The target is a transcription elongation factor GreA/GreB C-terminal domain-containing protein from Pseudomonadota.

Target sequence: MSRAFVKEPDGDVPADEMDLPQSDHPNYVTPAGLAQLQARLDDLEAQKAALAAQGDALETHQALAHLNRDIRYVEGRLERAIPVDLAAQPRERVAFGAIVTVEDSAGKQSDFAIVGEDEADVDAGKVSYVSPLARALMEAEVGDSITWKRPAGDLALEVVAIRYPEES

Starting nanobody, numbered sequentially rather than by an antibody scheme: QVQLQESGGGLVQAGGSLRLSCAASGFLIYFADMGWYRQAPGKEREFVAWITSDDSINYADSVKGRFTISRDNAKNTVYLQMNSLKPEDTAVYYCARLRKKSGKEKTYWGQGTQVTVSS

The predicted pose of the binder on its target:
Amino acid sequence: MSRAFVKEPDGDVPADEMDLPQSDHPNYVTPAGLAQLQARLDDLEAQKAALAAQGDALETHQALAHLNRDIRYVEGRLERAIPVDLAAQPRERVAFGAIVTVEDSAGKQSDFAIVGEDEADVDAGKVSYVSPLARALMEAEVGDSITWKRPAGDLALEVVAIRYPEES
Amino acid sequence: QVQLQESGGGLVQAGGSLRLSCAASGFLIYFADMGWYRQAPGKEREFVAWITSDDSINYADSVKGRFTISRDNAKNTVYLQMNSLKPEDTAVYYCARLRKKSGKEKTYWGQGTQVTVSS
């Protein structure tokens, strides 16, 4: 056995082995979001297995510590996940998991999907259920006007349609 | 379809405790304003406690310091912990989902659970 002389981290080195903070909000997930969390865990575990097979001392240890931290985080998200049955959600008002079509004062329509915190993707129109936009839309009916409070200024939107992802 | 099912009522001696549960289905309680109300024989239904969707809590003066409302979002259940019970707390206790609209308020009620406090 040889132990390479390991450089001690300075006191400013992040505690890469420390657990990442988890949200205090309930972890509501769509069916797709639950599948994504599981797929992420499977991918991390595959990476861990591949890395463990290399056997390098220093670089492998830090990479493995990062993987273990990330695995613990995703495991926590899965353990606390509250899957929402979208088939059981109301159709007459906006609820978690809905895809909402809104219209601004210029008549421009946009779609927003209200999803769990891990599922948010601004470019895909997926907004976290805790976001200001989702909070403004929640419980609204078709024909209601809501105000999206933004740093750039308030935006009035009318709810035009409510639908849910196709389940086939 | 909104359904609210209360449980945990019963007979208890004065000074005792009970915990009421309200299991909700057809909506997620996290996004709703939820409350407990009670009705003694021959009296109007009266407010006991509520918890709003943004976690604001309010109690009737007659129960402050003795009753605690809470919720478990994973179980979609609202609780009412009742301590230091008095005979005056004897009533049917109702869980409610409160929903307000412009010009009209609409409340969904459970079937109620009997609480009887003996002296």

Every structure and binding effect here is computed, not measured.

## Mutant 1: L28W/Y30I

Would L28W/Y30I loosen the nanobody's grip on the target?

Result: Yes, its predicted grip loosens greatly, so the starting design remains the running best. In the binder's CDR1 loop, Leu28 originally rests on target Tyr28 and Val84, while Tyr30 hydrogen-bonds to target His25 and nestles against Pro26, Tyr28 and Tyr129. The mutant cannot be placed reliably on the target, and either substitution could be responsible.

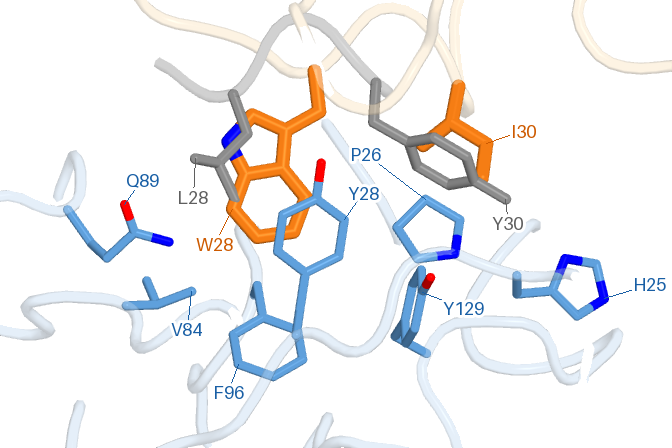
L28W/Y30I near target His25, Pro26, Tyr28 and Tyr129, with old side chains gray, new ones orange and target residues blue. These views use one predicted model apiece and draw its polar contacts as dashes; the description keeps to bonds found in a majority of the models.

## Mutant 2: Y30F

Where does Y30F stand relative to the running best?

Result: About level in predicted binding, and it is not kept. Phe30 gives up the hydrogen bond to target His25 but still lies against Pro26, Tyr28 and Tyr129. This suggests that the ring matters more than its hydroxyl.

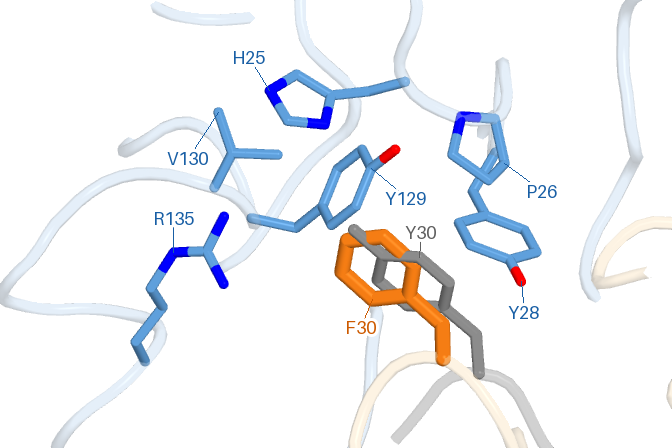
Y30F beside target His25, Pro26, Tyr28 and Tyr129.

## Mutant 3: N58T

Would N58T hurt how this binder sticks?

Result: No, it is predicted to help, and it joins the running best. Neither side chain at this CDR2 position makes lasting contact with the target. Over in CDR3, binder Arg99 gains bonds to target Glu139, and binder Lys101 to the backbone of target Ala136. These also appear with Y30F, to no benefit, so the contacts leave the gain unexplained.

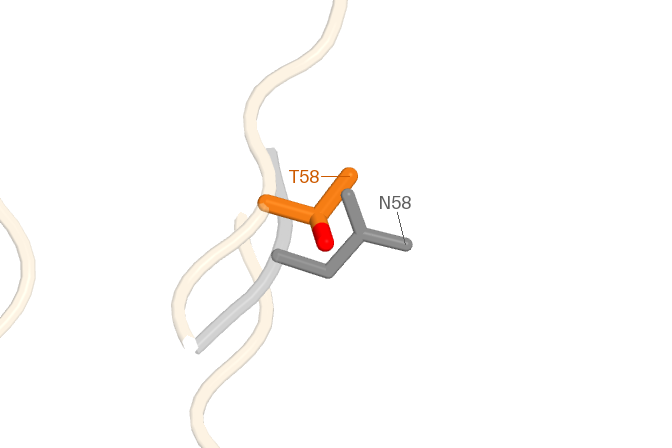
N58T, with no target residue close enough to draw.

## Mutant 4: Y30Q

Is the Y30Q mutant a stronger or weaker binder than the running best?

Result: Far weaker, by prediction. Binder Tyr30 now hydrogen-bonds to target Arg135 as well as His25, but with glutamine no dependable binding arrangement emerges. A flexible amide is probably a poor stand-in for a ring against the target's proline and tyrosines.

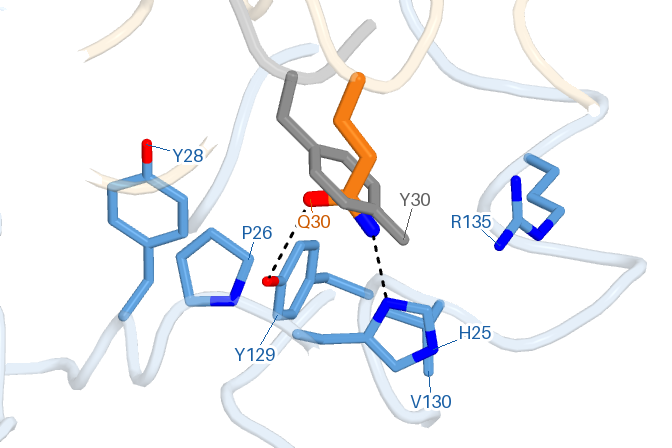
Y30Q near target His25, Pro26, Tyr28, Tyr129 and Arg135.

## Mutant 5: R99S

If the R99S mutant were made, would it lose grip?

Result: Yes, its grip is expected to loosen. Binder Arg99 forms salt bridges with target Glu139 and Glu141 and hydrogen-bonds to the Glu139 backbone. Serine seems too short to engage the target, and neighboring binder residues also lose their bonds to target Ala136 and Asp144.

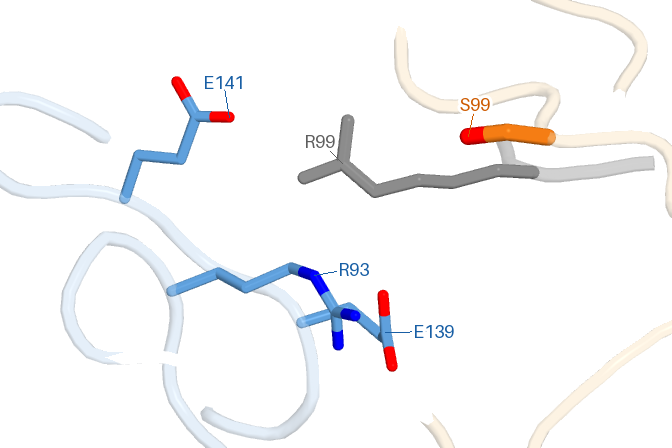
R99S beside target Arg93, Glu139 and Glu141.

## Mutant 6: L28I/Y30Q

How does L28I/Y30Q compare with the running best?

Result: It falls behind in predicted binding. Binder residue 28 shifts from target Tyr28 to Tyr129, while Gln30 holds on to target His25 but loses the ring's other partners. Unlike Y30Q alone, the pair settles into a defined position, so Ile28 may partly compensate for the missing ring.

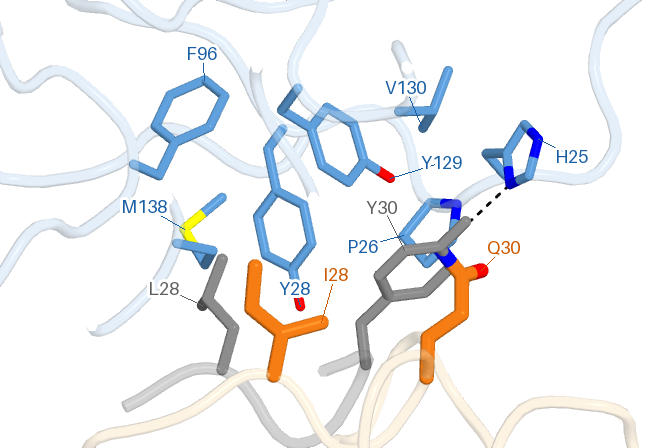
L28I/Y30Q near target His25, Pro26, Tyr28 and Tyr129.

## Mutant 7: R99Y

Would R99Y hurt binding to the target?

Result: No, it is predicted to help a great deal, and it is carried forward. For all its salt bridges, binder Arg99 sits near the like charge of target Arg93. Tyr99 lies against that arginine and keeps the hydrogen bond to the target's Glu139 backbone, while binder Tyr108 gains a hydrogen bond to Arg93. Replacing repulsion with aromatic packing plausibly outweighs the lost salt bridges.

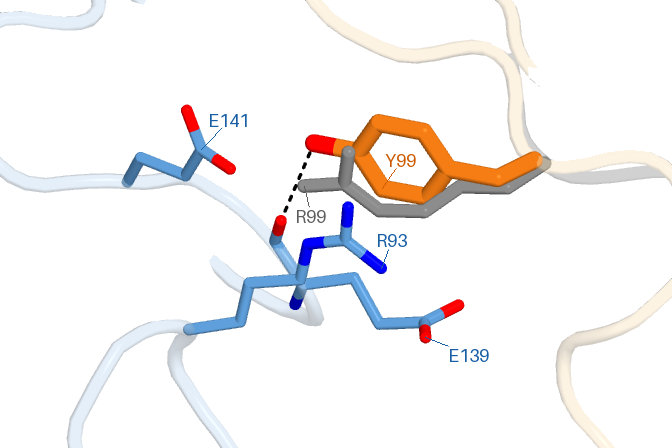
R99Y beside target Arg93, Glu139 and Glu141.

## Mutant 8: R97N/S102H

Does R97N/S102H make a stronger or weaker binder?

Result: Weaker, as modelled. Binder Asn97 loses arginine's salt bridge to target Glu139. Binder His102 still touches target Asp144 but lacks serine's hydrogen bonds to it and to the Ser145 backbone. Either loss could account for the decline.

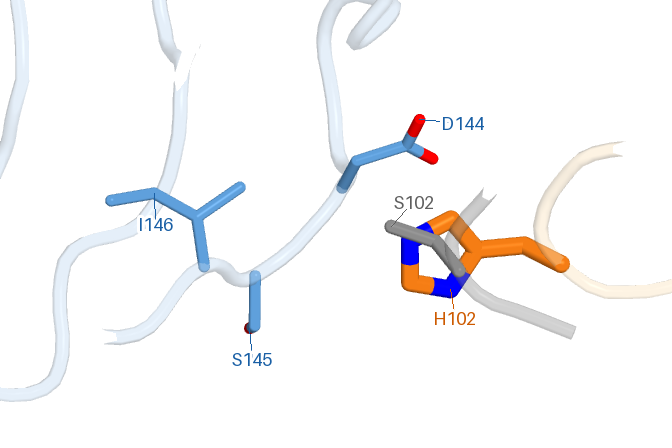
The S102H substitution beside target Asp144, Ser145 and Ile146.

## Mutant 9: K101L

Would the binder lose grip with K101L?

Result: Yes, its computed grip weakens sharply. Binder Lys101 hydrogen-bonds to the backbone of target Ala136 and Met138, whereas leucine only leans on Glu139 and Ala140. Exposed backbone carbonyls here probably favor lysine's charged hydrogen-bond donor over a hydrocarbon.

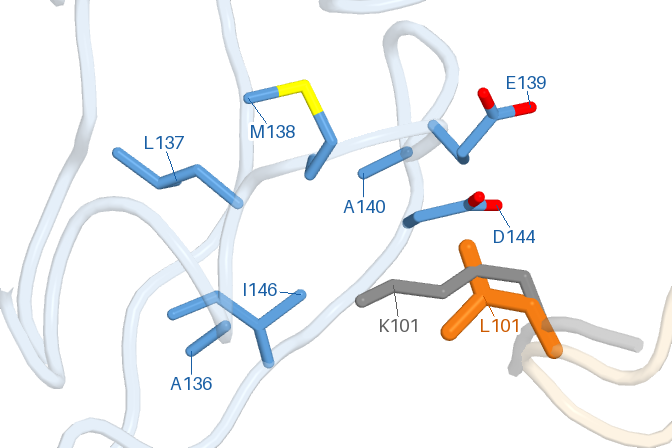
K101L near target Ala136, Met138, Glu139 and Ala140.

## Mutant 10: F31Y/S102H

Where does F31Y/S102H stand against the running best?

Result: Roughly level in predicted binding, and neither substitution is kept. Binder Tyr31 retains contact with target Met138 and adds a hydrogen bond to the Tyr129 backbone. Binder His102 trades serine's hydrogen bonds for bonding to the backbone of target Ala136, while binder Tyr99 lets go of target Arg93 and Glu139. Gains and losses may cancel.

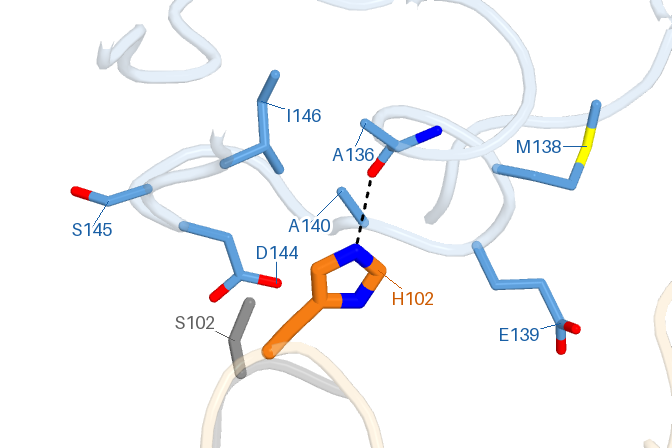
The S102H substitution near target Ala136, Ala140 and Asp144.

## Mutant 11: M34V

Would M34V hurt how the nanobody sticks?

Result: No, no real effect is predicted, and the running best is unchanged. Neither methionine nor valine at this CDR1 position consistently reaches the target, which fits the neutral outcome.

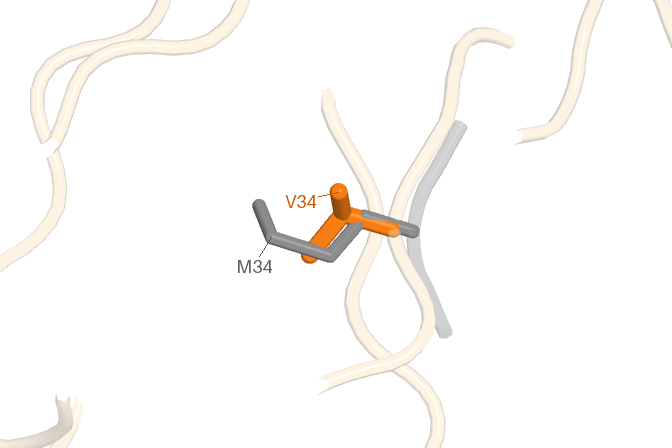
M34V, with no target residue near enough to show.

## Mutant 12: T52D

Is the T52D mutant stronger or weaker than the running best?

Result: Neither, it is predicted to bind about on par, and Thr52 stays. This CDR2 position has no stable target partner before or after, so the added charge apparently matters little.

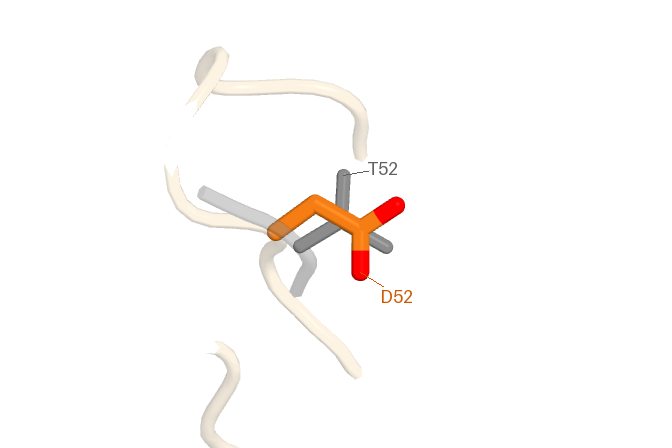
T52D, with no target residue within drawing range.

## Mutant 13: F31I

If F31I were introduced, would the grip loosen?

Result: Yes, the predicted loss is large. Binder Phe31 spans target Tyr129 and Met138, but isoleucine reaches only Met138. Binder Tyr30 also loses its bond to target Arg135, and binder Tyr99 its contact with target Arg93, suggesting that the ring helps seat both loops.

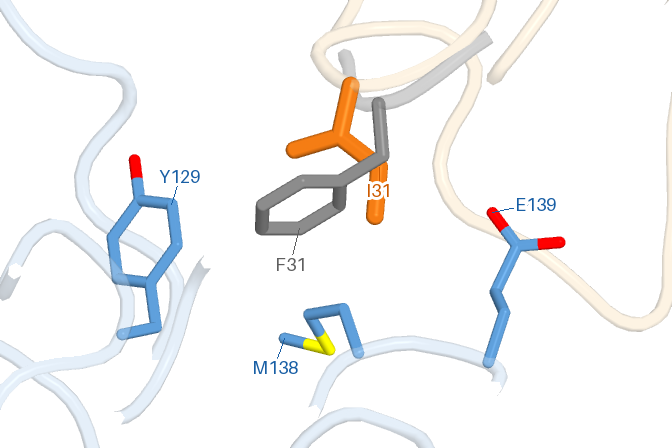
F31I beside target Tyr129, Met138 and Glu139.

## Mutant 14: G26L/F31N

Where does G26L/F31N land relative to the running best?

Result: Far behind in predicted binding. Binder Leu26 presses on target Pro90, which glycine only grazes, and its backbone bonds to target Arg93. Binder Asn31, however, leaves target Tyr129 and Met138 and merely brushes Arg135. Given F31I, the missing ring is the likelier cause, though this pair does not isolate it.

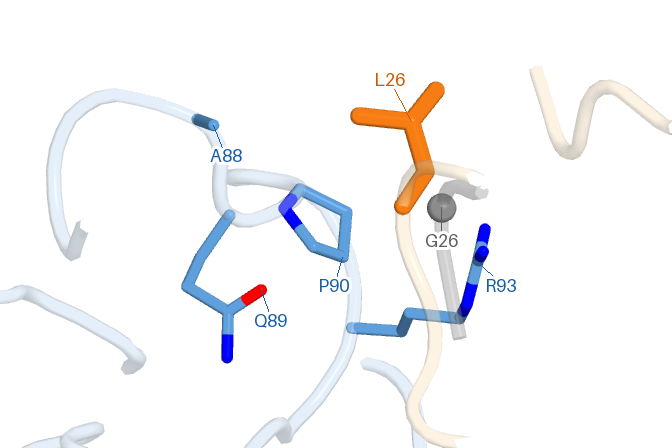
The G26L substitution near target Pro90 and Arg93.

## Mutant 15: Y108L

Would Y108L hurt the binder's hold on the target?

Result: Yes, it is predicted to hurt badly. Binder Tyr108 hydrogen-bonds to target Arg93, while leucine has no polar group and finds no lasting contact. Tyr108 may work alongside Tyr99 to accommodate that arginine.

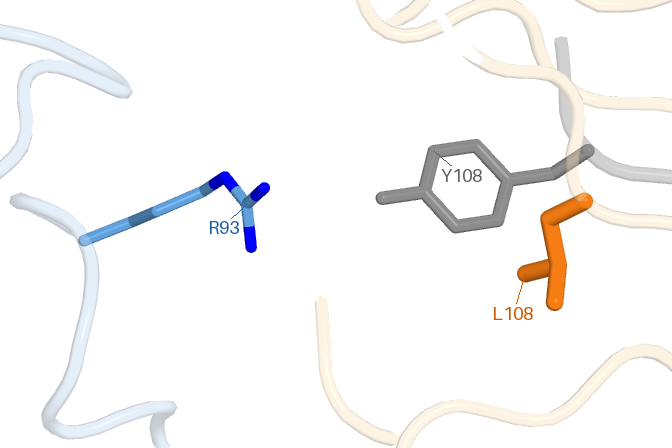
Y108L beside target Arg93.

## Mutant 16: Y30T

Does Y30T strengthen or weaken binding?

Result: It weakens predicted binding greatly. The mutant has no trustworthy placement, so its contacts cannot be read. Threonine offers a hydroxyl but presumably cannot cover target Pro26, Tyr28 and Tyr129 as an aromatic ring does.

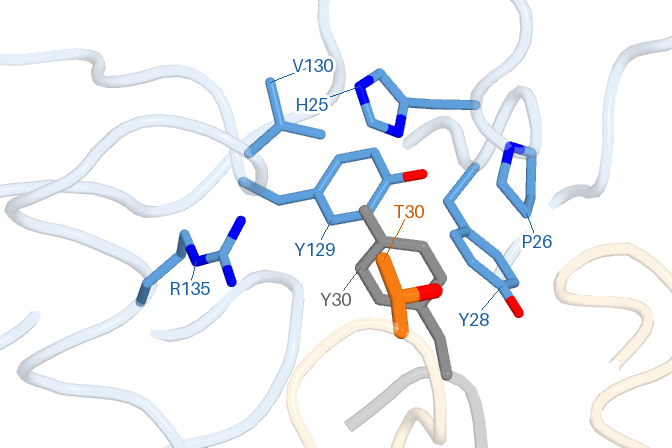
Y30T near target His25, Pro26, Tyr28 and Tyr129.

## Mutant 17: L98D/S102G

Would the L98D/S102G mutant lose grip on the target?

Result: No, its predicted grip tightens, and it becomes the running best. Binder residue 98 has no regular target contact in either form, and Gly102 gives up serine's hydrogen bonds, only skimming target Asp144. Yet binder Lys101 gains a bond to the backbone of target Arg135, and binder Tyr30 and Lys104 settle against target Arg135 and Glu141, respectively. CDR3 may be adopting a more suitable shape, though neither substitution can be credited alone.

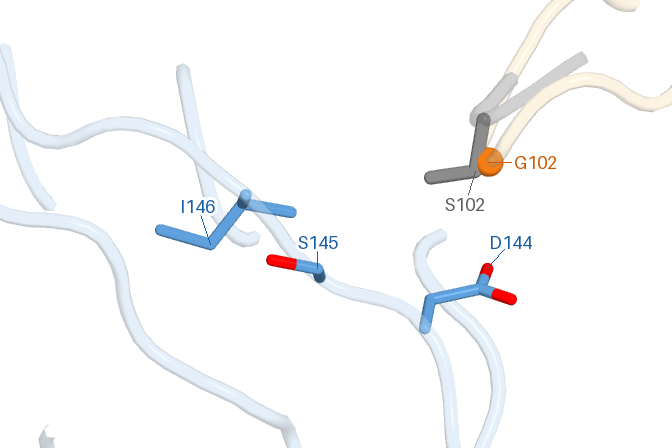
The S102G substitution beside target Asp144, Ser145 and Ile146.

## Mutant 18: R97H/K104H

Where does R97H/K104H stand relative to the running best?

Result: Behind it in predicted binding, so the pair is dropped. Binder His97 loses the salt bridge to target Glu139. Binder His104 still touches target Glu141 and hydrogen-bonds to Asp144, but lacks lysine's salt bridges to them. Mostly uncharged histidine probably suits this acidic patch less well.

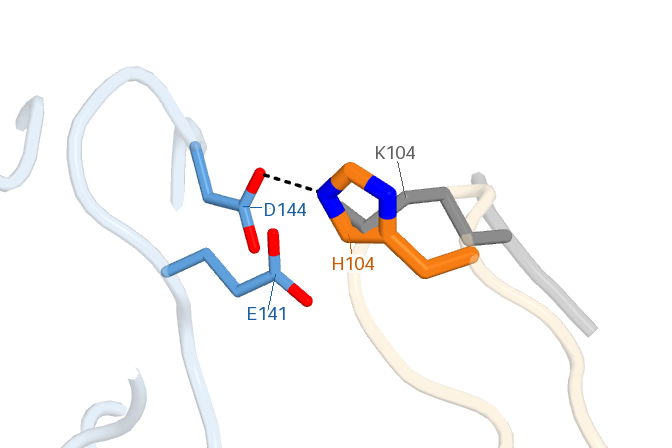
The K104H substitution beside target Glu141 and Asp144.

## What this target wants

The best design overall carries N58T/L98D/R99Y/S102G. It is predicted to bind far better than the starting nanobody, and its interface is modelled with confidence.

Final sequence: QVQLQESGGGLVQAGGSLRLSCAASGFLIYFADMGWYRQAPGKEREFVAWITSDDSITYADSVKGRFTISRDNAKNTVYLQMNSLKPEDTAVYYCARDYKKGGKEKTYWGQGTQVTVSS

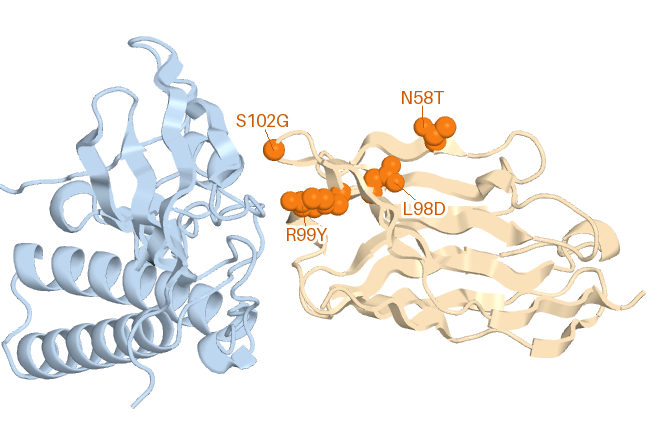
The whole final complex, with the target pale blue, the binder pale orange and the side chains that differ from the start as orange spheres.

The predictions favor aromatic rings at binder positions 30 and 31, covering target Pro26, Tyr28, Tyr129 and Met138. Tyrosine and phenylalanine both serve at 30, while every mutant that removes either ring falls behind.

In CDR3, they favor tyrosines at 99 and 108 around target Arg93, a lysine at 101 to bond with the target backbone, and positive charges at 97 and 104 facing target Glu139, Glu141 and Asp144. The evidence for those last charges comes only from paired substitutions. Binder Thr58 and the Asp98/Gly102 pair are also favored, apparently indirectly, while the changes tried at 34 and 52 make little difference.

The predictions argue against swapping Lys101 or Tyr108 for leucine, shrinking position 99 to serine, or keeping an arginine there beside the target's own Arg93 when a tyrosine can take its place.